# A nanobody on the strands and loops of a UPF0235 protein

The nanobody covered a surface of β-strands and adjoining loops on the UPF0235 protein IPM54_15470 from Polyangiaceae, where charged, polar and hydrophobic side chains lay close together.

Target sequence: MSQPPNSLPGEWDRLEVSERAGAVRFSVHVRPRSSRSAIIGVRDGSLDVALTSPPAEGAANDELRKLLARAFEVTRRDVNIIVGLASRSKLIEINGITPALVRELLSKAKR

Starting nanobody: QVQLVESGGGLVQAGGSLRLACIASGRTSSIDLVAWFRQAPGKEREFVAAIQWDGDFTYYGESVKGRFTISRDNAKNTVYLQMNRLKPEDTAVYFCAAVEKGRRGSDELTLFGFWGQGTQVTVSS

Folding the sequences together gives this model.
């Protein structure tokens, strides 16, 4: 039975994820002006993400789409910012994955 | 086709409460997500809250988190926005909007294909 020792039911299970019609939705909180572009963890049910860009700019949204596409092994076309284009808090939809795959890929990216 | 009609707006003193309703009609089974947006004079339209039509997922804008609650009554095809501890900066026209199942868009205005006409909320100090 595969239970990773470093991802006990806590960090990635705390991400609130909904599923519909071959896509997942979850919220993201952006830490702008960071030294690197990275997924940090989970904060209040949201994915906590660092970006190098200043907040509320098109470059930051492009950076976010690129980061998430890489992490979830999908194309940038599959990553949609449904609400919050000018906000640090965003609702994201990713097509072509499941909640289980989201958690699996997050666990893999942190290893 | 989906039609959305808002109601429940009005004048209220700061610290007060209002409950908005968004009544959906037409092909309501095609609705995926319902959201409230607001727009104050001279400002861009701002996201307020969203609820999944056929589920428990809710999401709130930062400026209203903890004060507003979005909910749904499936029997009445109605989404509610309970607004508590209202502040003068909550003054705006509030719009209900819906995303159709299977719809994909690049931004909020194109993704939300159905919009109500809006209801005015005015919070006096």
């Amino acid at each position: 039975m595969s239970q990773p020792p470093n991802s006990l039911p806590g960090e990635w299970d705390r991400l609130e994820v909904s599923e519909r019609a071959g896509a997942v939705r979850f919220s993201v909180h952006v830490r702008p002006r960071s030294s690197r572009s990275a997924i940090i963890g989970v904060r209040d049910g949201s994915l906590d993400v660092a970006l190098t860009s200043p907040p509320a700019e098109g470059a930051a949204n492009d950076e976010l789409r690129k980061l998430l596409a890489r992490a979830f092994e999908v194309t940038r076309r599959d990553v949609n910012i449904i609400v919050g284009l000018a906000s640090r808090s965003k609702l994201i939809e990713i097509n072509g994955i499941t909640p289980a795959l989201v958690r699996e890929l997050l666990s893999k990216a942190k290893r | 086709q989906v039609q959305l009609v808002e109601s429940g707006g009005g004048l209220v003193q700061a610290g007060g409460s209002l409950r908005l309703a968004c009544i959906a009609s037409g092909r309501t089974s095609s609705i995926d997500l319902v959201a409230w947006f607001r727009q104050a004079p001279g400002k861009e339209r701002e996201f307020v809250a969203a609820i999944q039509w056929d589920g428990d997922f809710t999401y709130y804008g930062e400026s209203v988190k903890g004060r507003f609650t979005i909910s749904r009554d499936n029997a009445k095809n109605t989404v509610y926005l309970q607004m508590n501890r209202l502040k003068p900066e909550d003054t705006a026209v509030y719009f209900c909007a819906a995303v159709e199942k299977g719809r994909r868009g690049s931004d909020e205005l194109t993704l939300f294909g159905f919009w109500g006409q809006g209801t005015q909320v005015t919070v006096s100090s």

All structures and reported effects on binding came from computation rather than experiment. Residues were numbered sequentially along each chain, not by an antibody scheme. Each trial edited the nanobody and was compared with the parent, the best design up to that point.

## CDR2 and CDR3 on the strands

Trial 1 combined F57L+G105N. In CDR2, F57 had rested against target S18 and L91, while G105 in CDR3 had only grazed target N80. Predicted binding was essentially unchanged. L57 traded L91 for target E16 and V17, N105 remained marginal, and binder E108 gained a hydrogen bond to the target's L85 backbone. The parent was retained.

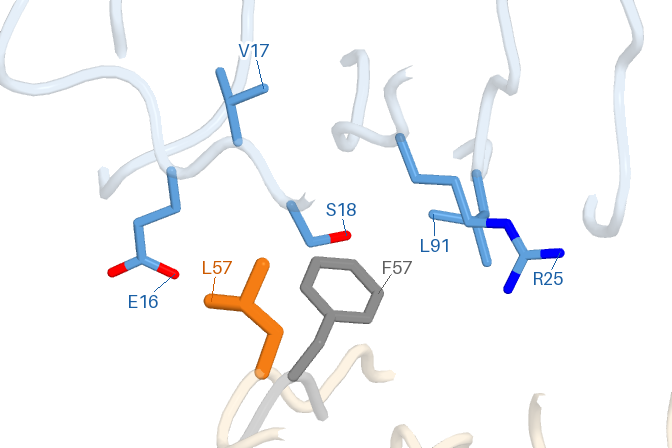
F57L is shown with target E16, V17, S18 and L91, with the old side chain in gray, the new one in orange and target residues in blue. Here and below, any dashes link polar atoms that lie close in one sampled model; the description keeps to bonds found in a majority of the models.

Trial 2 introduced R104Y in CDR3, where the arginine had formed a salt bridge with target D78 and leaned on N95. Predicted affinity stayed about level, and the edit was not kept. The tyrosine lay against target E93 instead, suggesting that the bridge was replaceable in this parent.

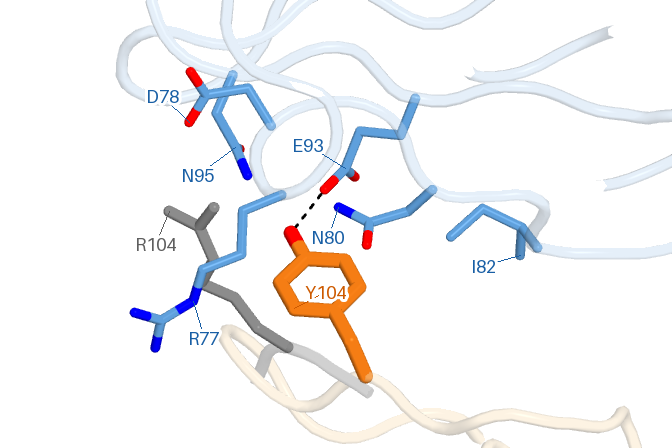
R104Y is shown with target D78, E93 and N95.

Trial 3 tested F57L alone, removing the ring that touched target S18 and L91. No appreciable change in binding was predicted, so the parent stood. Leucine kept only S18, and binder Y59 lost contact with target S27. A smaller hydrophobic side chain apparently sufficed at 57.

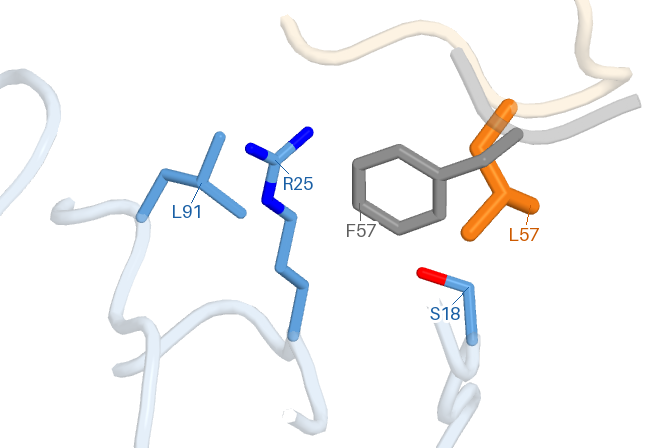
F57L is shown with target S18, R25 and L91.

Trial 4 paired Y59D+F112I. Y59 in CDR2 had contacted target S27 and L91 and hydrogen-bonded to the backbone of S89 and K90, while F112 in CDR3 had touched target V83. The pair was predicted to impair binding and was dropped. No reliable pose emerged. Both edits removed rings from partly hydrophobic surface, a plausible cost that could not be assigned to either one.

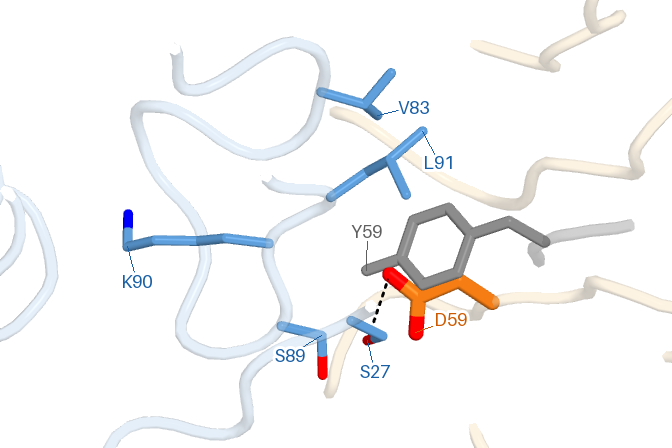
Y59D is shown with target S27, S89, K90 and L91.

## Around target R20 and R25

Trial 5 made D32Y+D107F. D32 in CDR1 had formed salt bridges with target R20 and R25, near the like charge of E93, and D107 in CDR3 had brushed target L85. Predicted binding was much weaker, and the pair was rejected. The complex could not be modelled with confidence. Losing the acid beside the arginines was a likely contributor, though the edits were not separated.

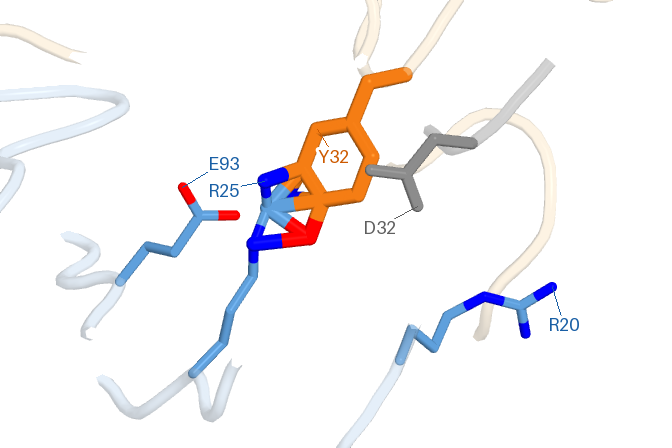
D32Y is shown with target R20, R25 and E93.

In trial 5 the charge at 32 had been removed; trial 6, D32E, instead lengthened the side chain that bridged target R20 and R25. Predicted affinity decreased, and aspartate stayed. The pose was again uncertain, but the result suggested that the site required aspartate's short reach as well as its charge.

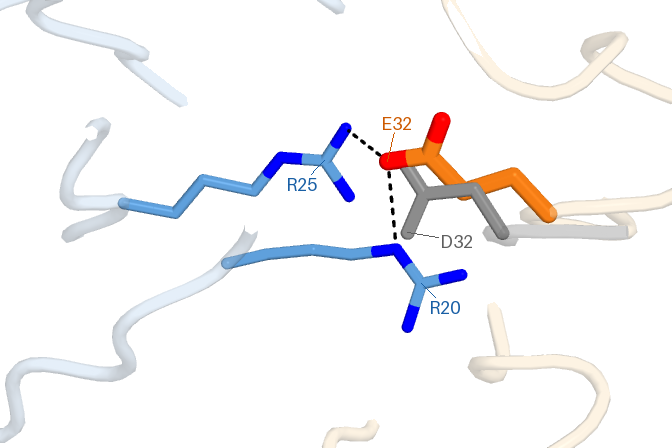
D32E is shown with target R20 and R25.

Trial 7 placed Q52E in CDR2, where glutamine had made only glancing contact with target S18, E19 and R20. The edit was predicted to improve binding and entered the parent. E52 hydrogen-bonded to target S18, lay along R20 and formed a salt bridge with R25, although binder D32 lost its packing against R20. Adding negative charge with almost no change in shape probably suited this basic patch.

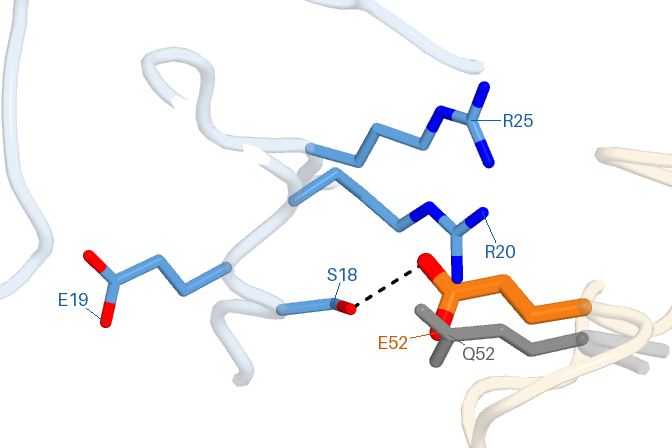
Q52E is shown with target S18, R20 and R25.

## CDR3 beside target R65 and N80

Trial 8 combined K101Y+S106G. K101 had lacked a stable partner, and the S106 backbone had hydrogen-bonded to target R65. Predicted binding was stronger, and both edits were carried forward. Y101 hydrogen-bonded to target R20 and touched A21. The G106 backbone kept R65 and added bonds to target N80 and the I81 backbone, while the backbones of binder D54 and R103 bonded to target R20 and N80, respectively. Removing a positive charge near R20 and letting a flexible glycine approach the strand could each have helped.

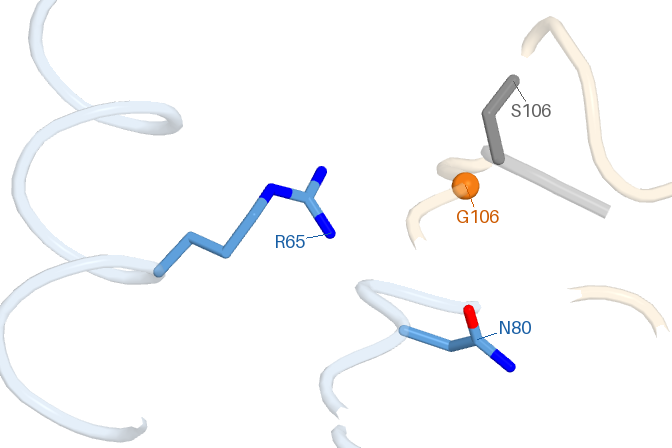
S106G is shown with target R65 and N80.

Trial 9 applied G106P to the glycine whose backbone bonded to target R65, N80 and I81. Predicted affinity fell, so glycine remained. Proline merely skimmed target L85, and binder R103 and R104 lost their links to target N80 and D78. Proline lacks an amide hydrogen and restricts the backbone, which probably disrupted the loop's fit.

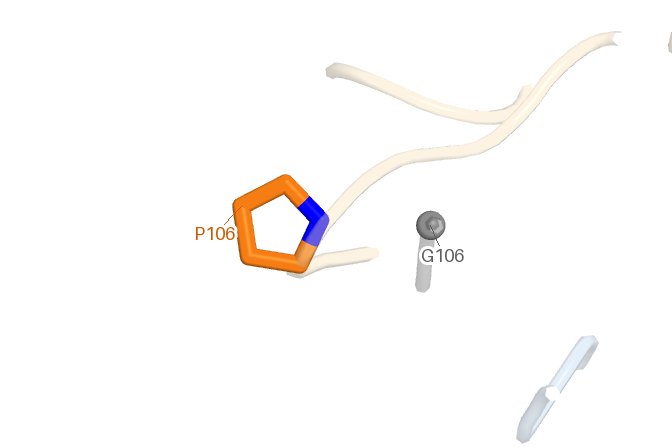
G106P is shown with the old binder laid onto the new pose and no target residue close enough to draw.

## The margins of CDR1 and CDR2

Trial 10 made L33G at a CDR1 leucine that only lightly touched target R25 and I82. The edit was predicted to impair binding severely and was discarded. Glycine had no persistent target contact, and losses extended to binder D54, R104 and D107. The leucine may have supported the surrounding loops.

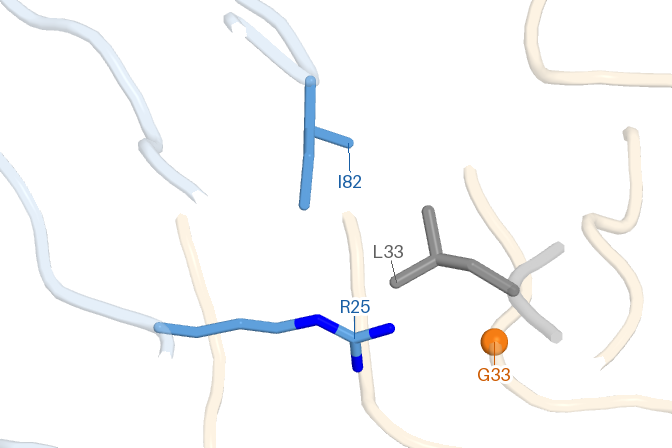
L33G is shown with target R25 and I82.

Trial 11 tried L33V at the same lightly contacting leucine. Predicted binding was again far weaker, and leucine was retained. Valine still grazed target R25, but binder F57 lost target L91, and Y59 lost S27 and V83. The direct contacts did not explain so large an effect; a structural need for leucine's size and shape would fit both substitutions.

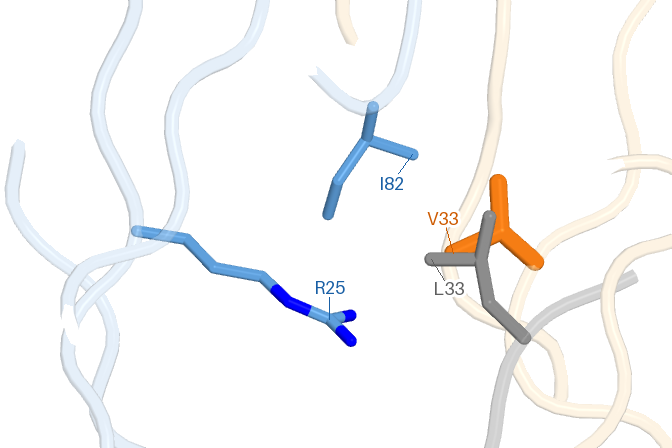
L33V is shown with target R25 and I82.

Trial 12 introduced G55V in CDR2, on the fringe of target R20. Predicted affinity hardly moved, leaving the parent in place. Valine remained peripheral. Binder F57 gained target V17 and lost L91, Y59 lost target S27, and D54 lost its backbone bond to R20, so these contacts appeared able to shift at little net cost.

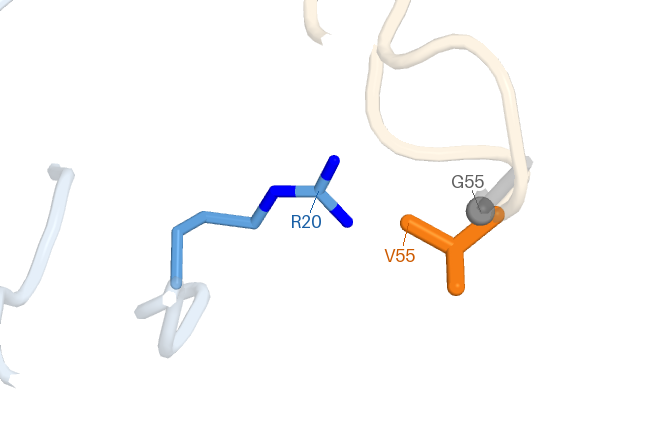
G55V is shown near target R20, with the old binder laid onto the new pose.

## CDR3 from target A21 to L85

Trial 13 paired Y101R+E108A. Y101 had engaged target R20 and A21. E108 had lain against target V83 and L85 and hydrogen-bonded to the backbone at I81, G84 and L85. Predicted affinity decreased sharply, and neither edit was kept. R101 brought positive charge close to target R20, while A108 retained only V83. Repulsion and lost hydrogen bonds were both plausible causes.

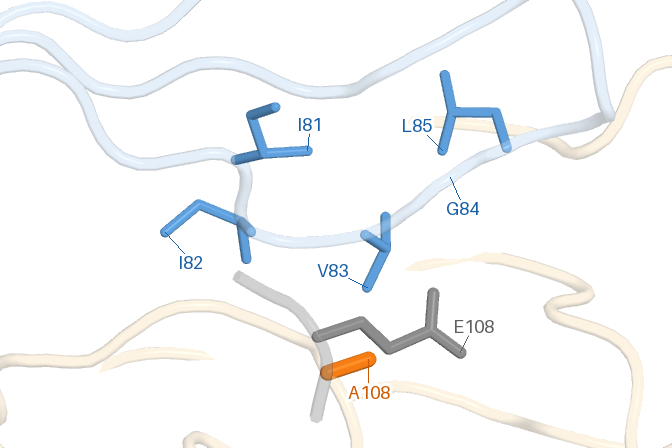
E108A is shown with target I81, V83, G84 and L85.

Trial 14 made R104K at the arginine contacting target D78 and N95. Predicted binding weakened, and the parent stood. Lysine only just reached target A21, and binder R103 and G105 lost backbone bonds to target N80 and R77, although D107 gained a salt bridge with target R65. Since tyrosine had been tolerated in an earlier parent, a broad, flat side chain may have mattered more here than charge.

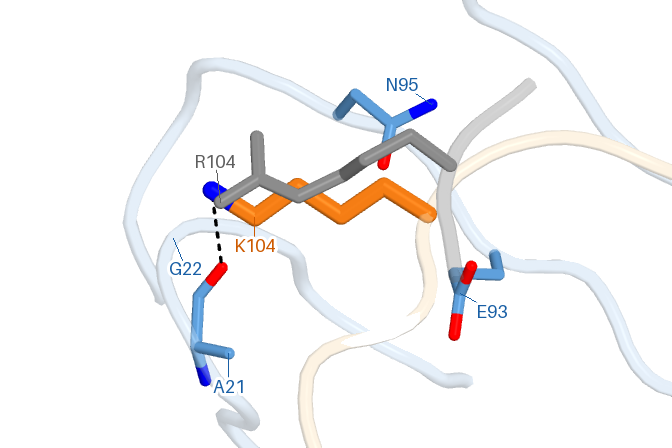
R104K is shown with target A21, E93 and N95, with the old binder laid onto the new pose.

Trial 15 combined G105W+L109W. The G105 backbone had bonded to target R77 and N80, and L109 had rested on target L85. The pair was predicted to impair binding greatly and was rejected. W105 lay against R77 and N80 without the backbone bonds, and W109 found no lasting partner. The added bulk probably displaced CDR3, though neither tryptophan was tested alone.

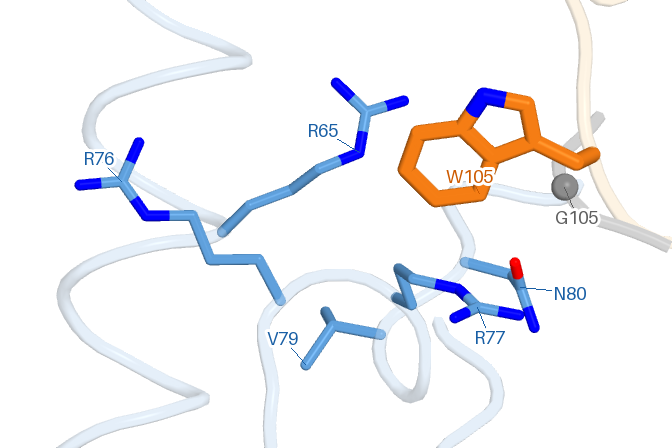
G105W is shown with target R65, R77 and N80, with the old binder laid onto the new pose.

Trial 16 introduced G55S+L109N, replacing the glycine near target R20 and the leucine against target L85. Predicted affinity increased, and this design became the parent. S55 and N109 made only faint contact with target S18 and L85, respectively. Binder R104 exchanged its bridge to target D78 for a hydrogen bond to the A21 backbone, and the backbone bonds from binder D54 and R103 were lost. These contacts offered no clear explanation for the gain.

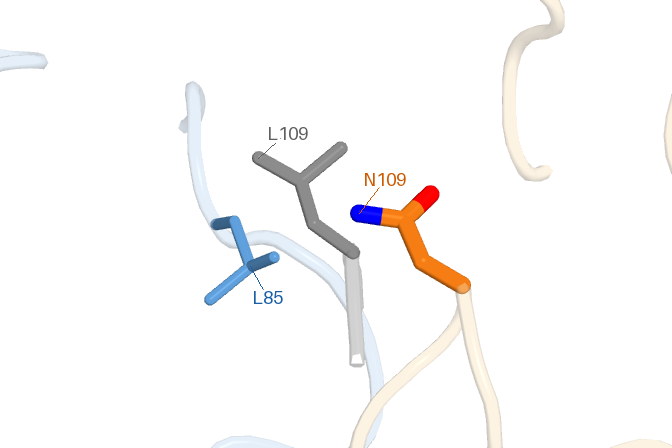
L109N is shown with target L85.

## CDR2 across the arginines and strand face

Trial 17 paired E52L+R104Y. E52 had hydrogen-bonded to target S18 and formed salt bridges with R20 and R25, while R104 had bonded to the target's A21 backbone. Predicted binding was far weaker, and the pair was dropped. L52 kept only packing against target R25, and Y104 touched N95. Loss of the acid was the likelier cause, given trials 2 and 7, but R104Y was not tested alone in this parent.

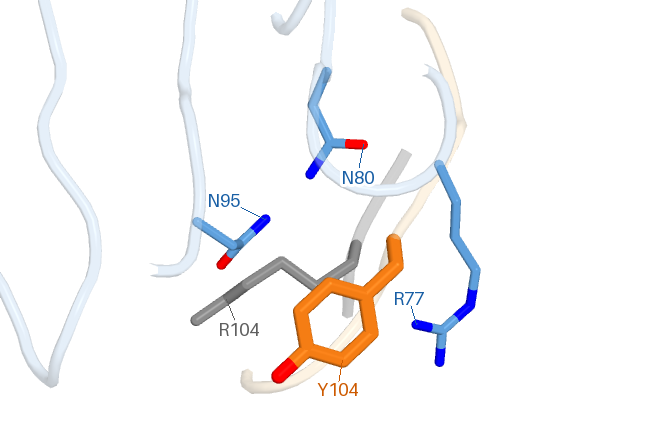
R104Y is shown with target R77, N80 and N95, with the old binder laid onto the new pose.

Trial 18 made Y59F. The tyrosine had covered target S27, V83, K90 and L91 and hydrogen-bonded to the backbone of S89 and K90. The edit was predicted to improve binding and was adopted. Phenylalanine gave up the hydrogen bonds but kept the packing and extended it to target S89. The ring was apparently the useful part, and the hydroxyl's bonds may not have repaid the cost of removing it from water.

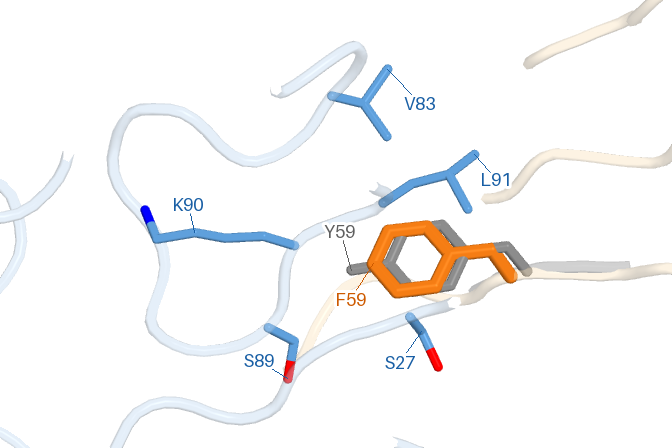
Y59F is shown with target S27, V83, S89, K90 and L91.

Trial 19 combined D54E+F59L. D54 had formed a salt bridge with target R20, and F59 had spanned target S27, V83 and S89 through L91. Predicted affinity dropped steeply, so the parent was retained. E54 scarcely reached R20, binder E52 also lost its bridge to that arginine, and L59 touched only S27 and L91. Poorer charge pairing and reduced coverage could both have contributed.

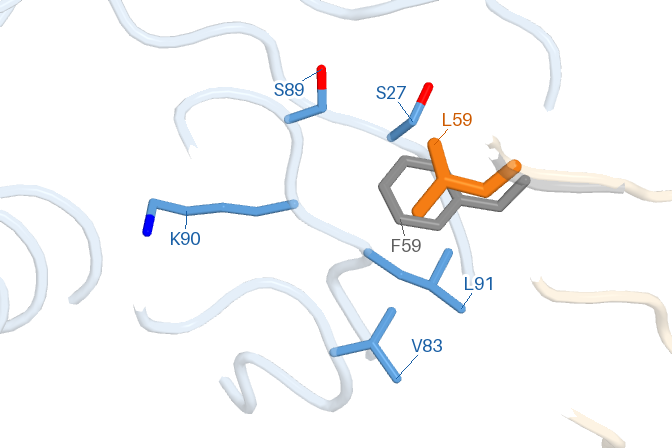
F59L is shown with target S27, V83, S89, K90 and L91.

## The whole interface

The best design came from trial 18 and carried Q52E+G55S+Y59F+K101Y+S106G+L109N. Its predicted binding was much stronger than that of the starting nanobody, and its interface was modelled with confidence.

Final nanobody: QVQLVESGGGLVQAGGSLRLACIASGRTSSIDLVAWFRQAPGKEREFVAAIEWDSDFTFYGESVKGRFTISRDNAKNTVYLQMNRLKPEDTAVYFCAAVEYGRRGGDENTLFGFWGQGTQVTVSS

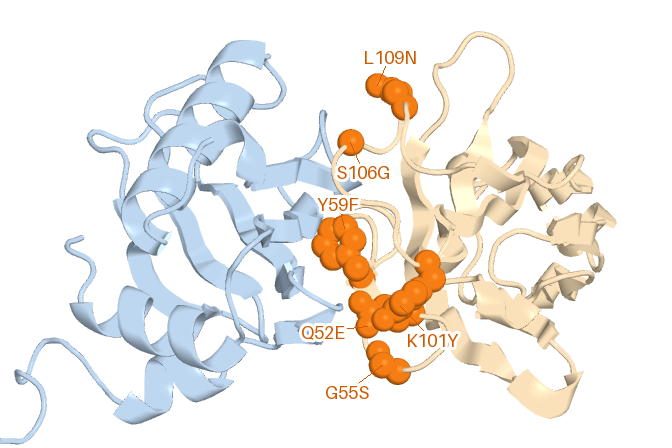
The final complex is shown with the target in pale blue, the binder in pale orange and side chains differing from the start as orange spheres.

The predictions favored acidic binder residues around target R20 and R25: aspartate at 32, glutamate at 52 and, less certainly, aspartate at 54. On the strand face they favored phenylalanine at 59, with binder F47, F57, L111 and F112 supplying further hydrophobic contact around target I82, V83 and L91. Position 57 also tolerated leucine.

In CDR3, the preferred design used glycine at 106 for a backbone bond to target N80, glutamate at 108 for bonds to the target's G84 and L85 backbone, and arginine at 104 to reach target A21. S55, Y101 and N109 arrived in paired edits and were not prominent final contacts, so their individual value remained unresolved.

The predictions argued against shrinking binder L33, lengthening D32, and placing lysine at 104 or proline at 106. On the weaker evidence of paired edits, they also disfavored removing the acids at 52 or 108, losing the ring at 59, putting arginine near target R20 and crowding CDR3 with tryptophans.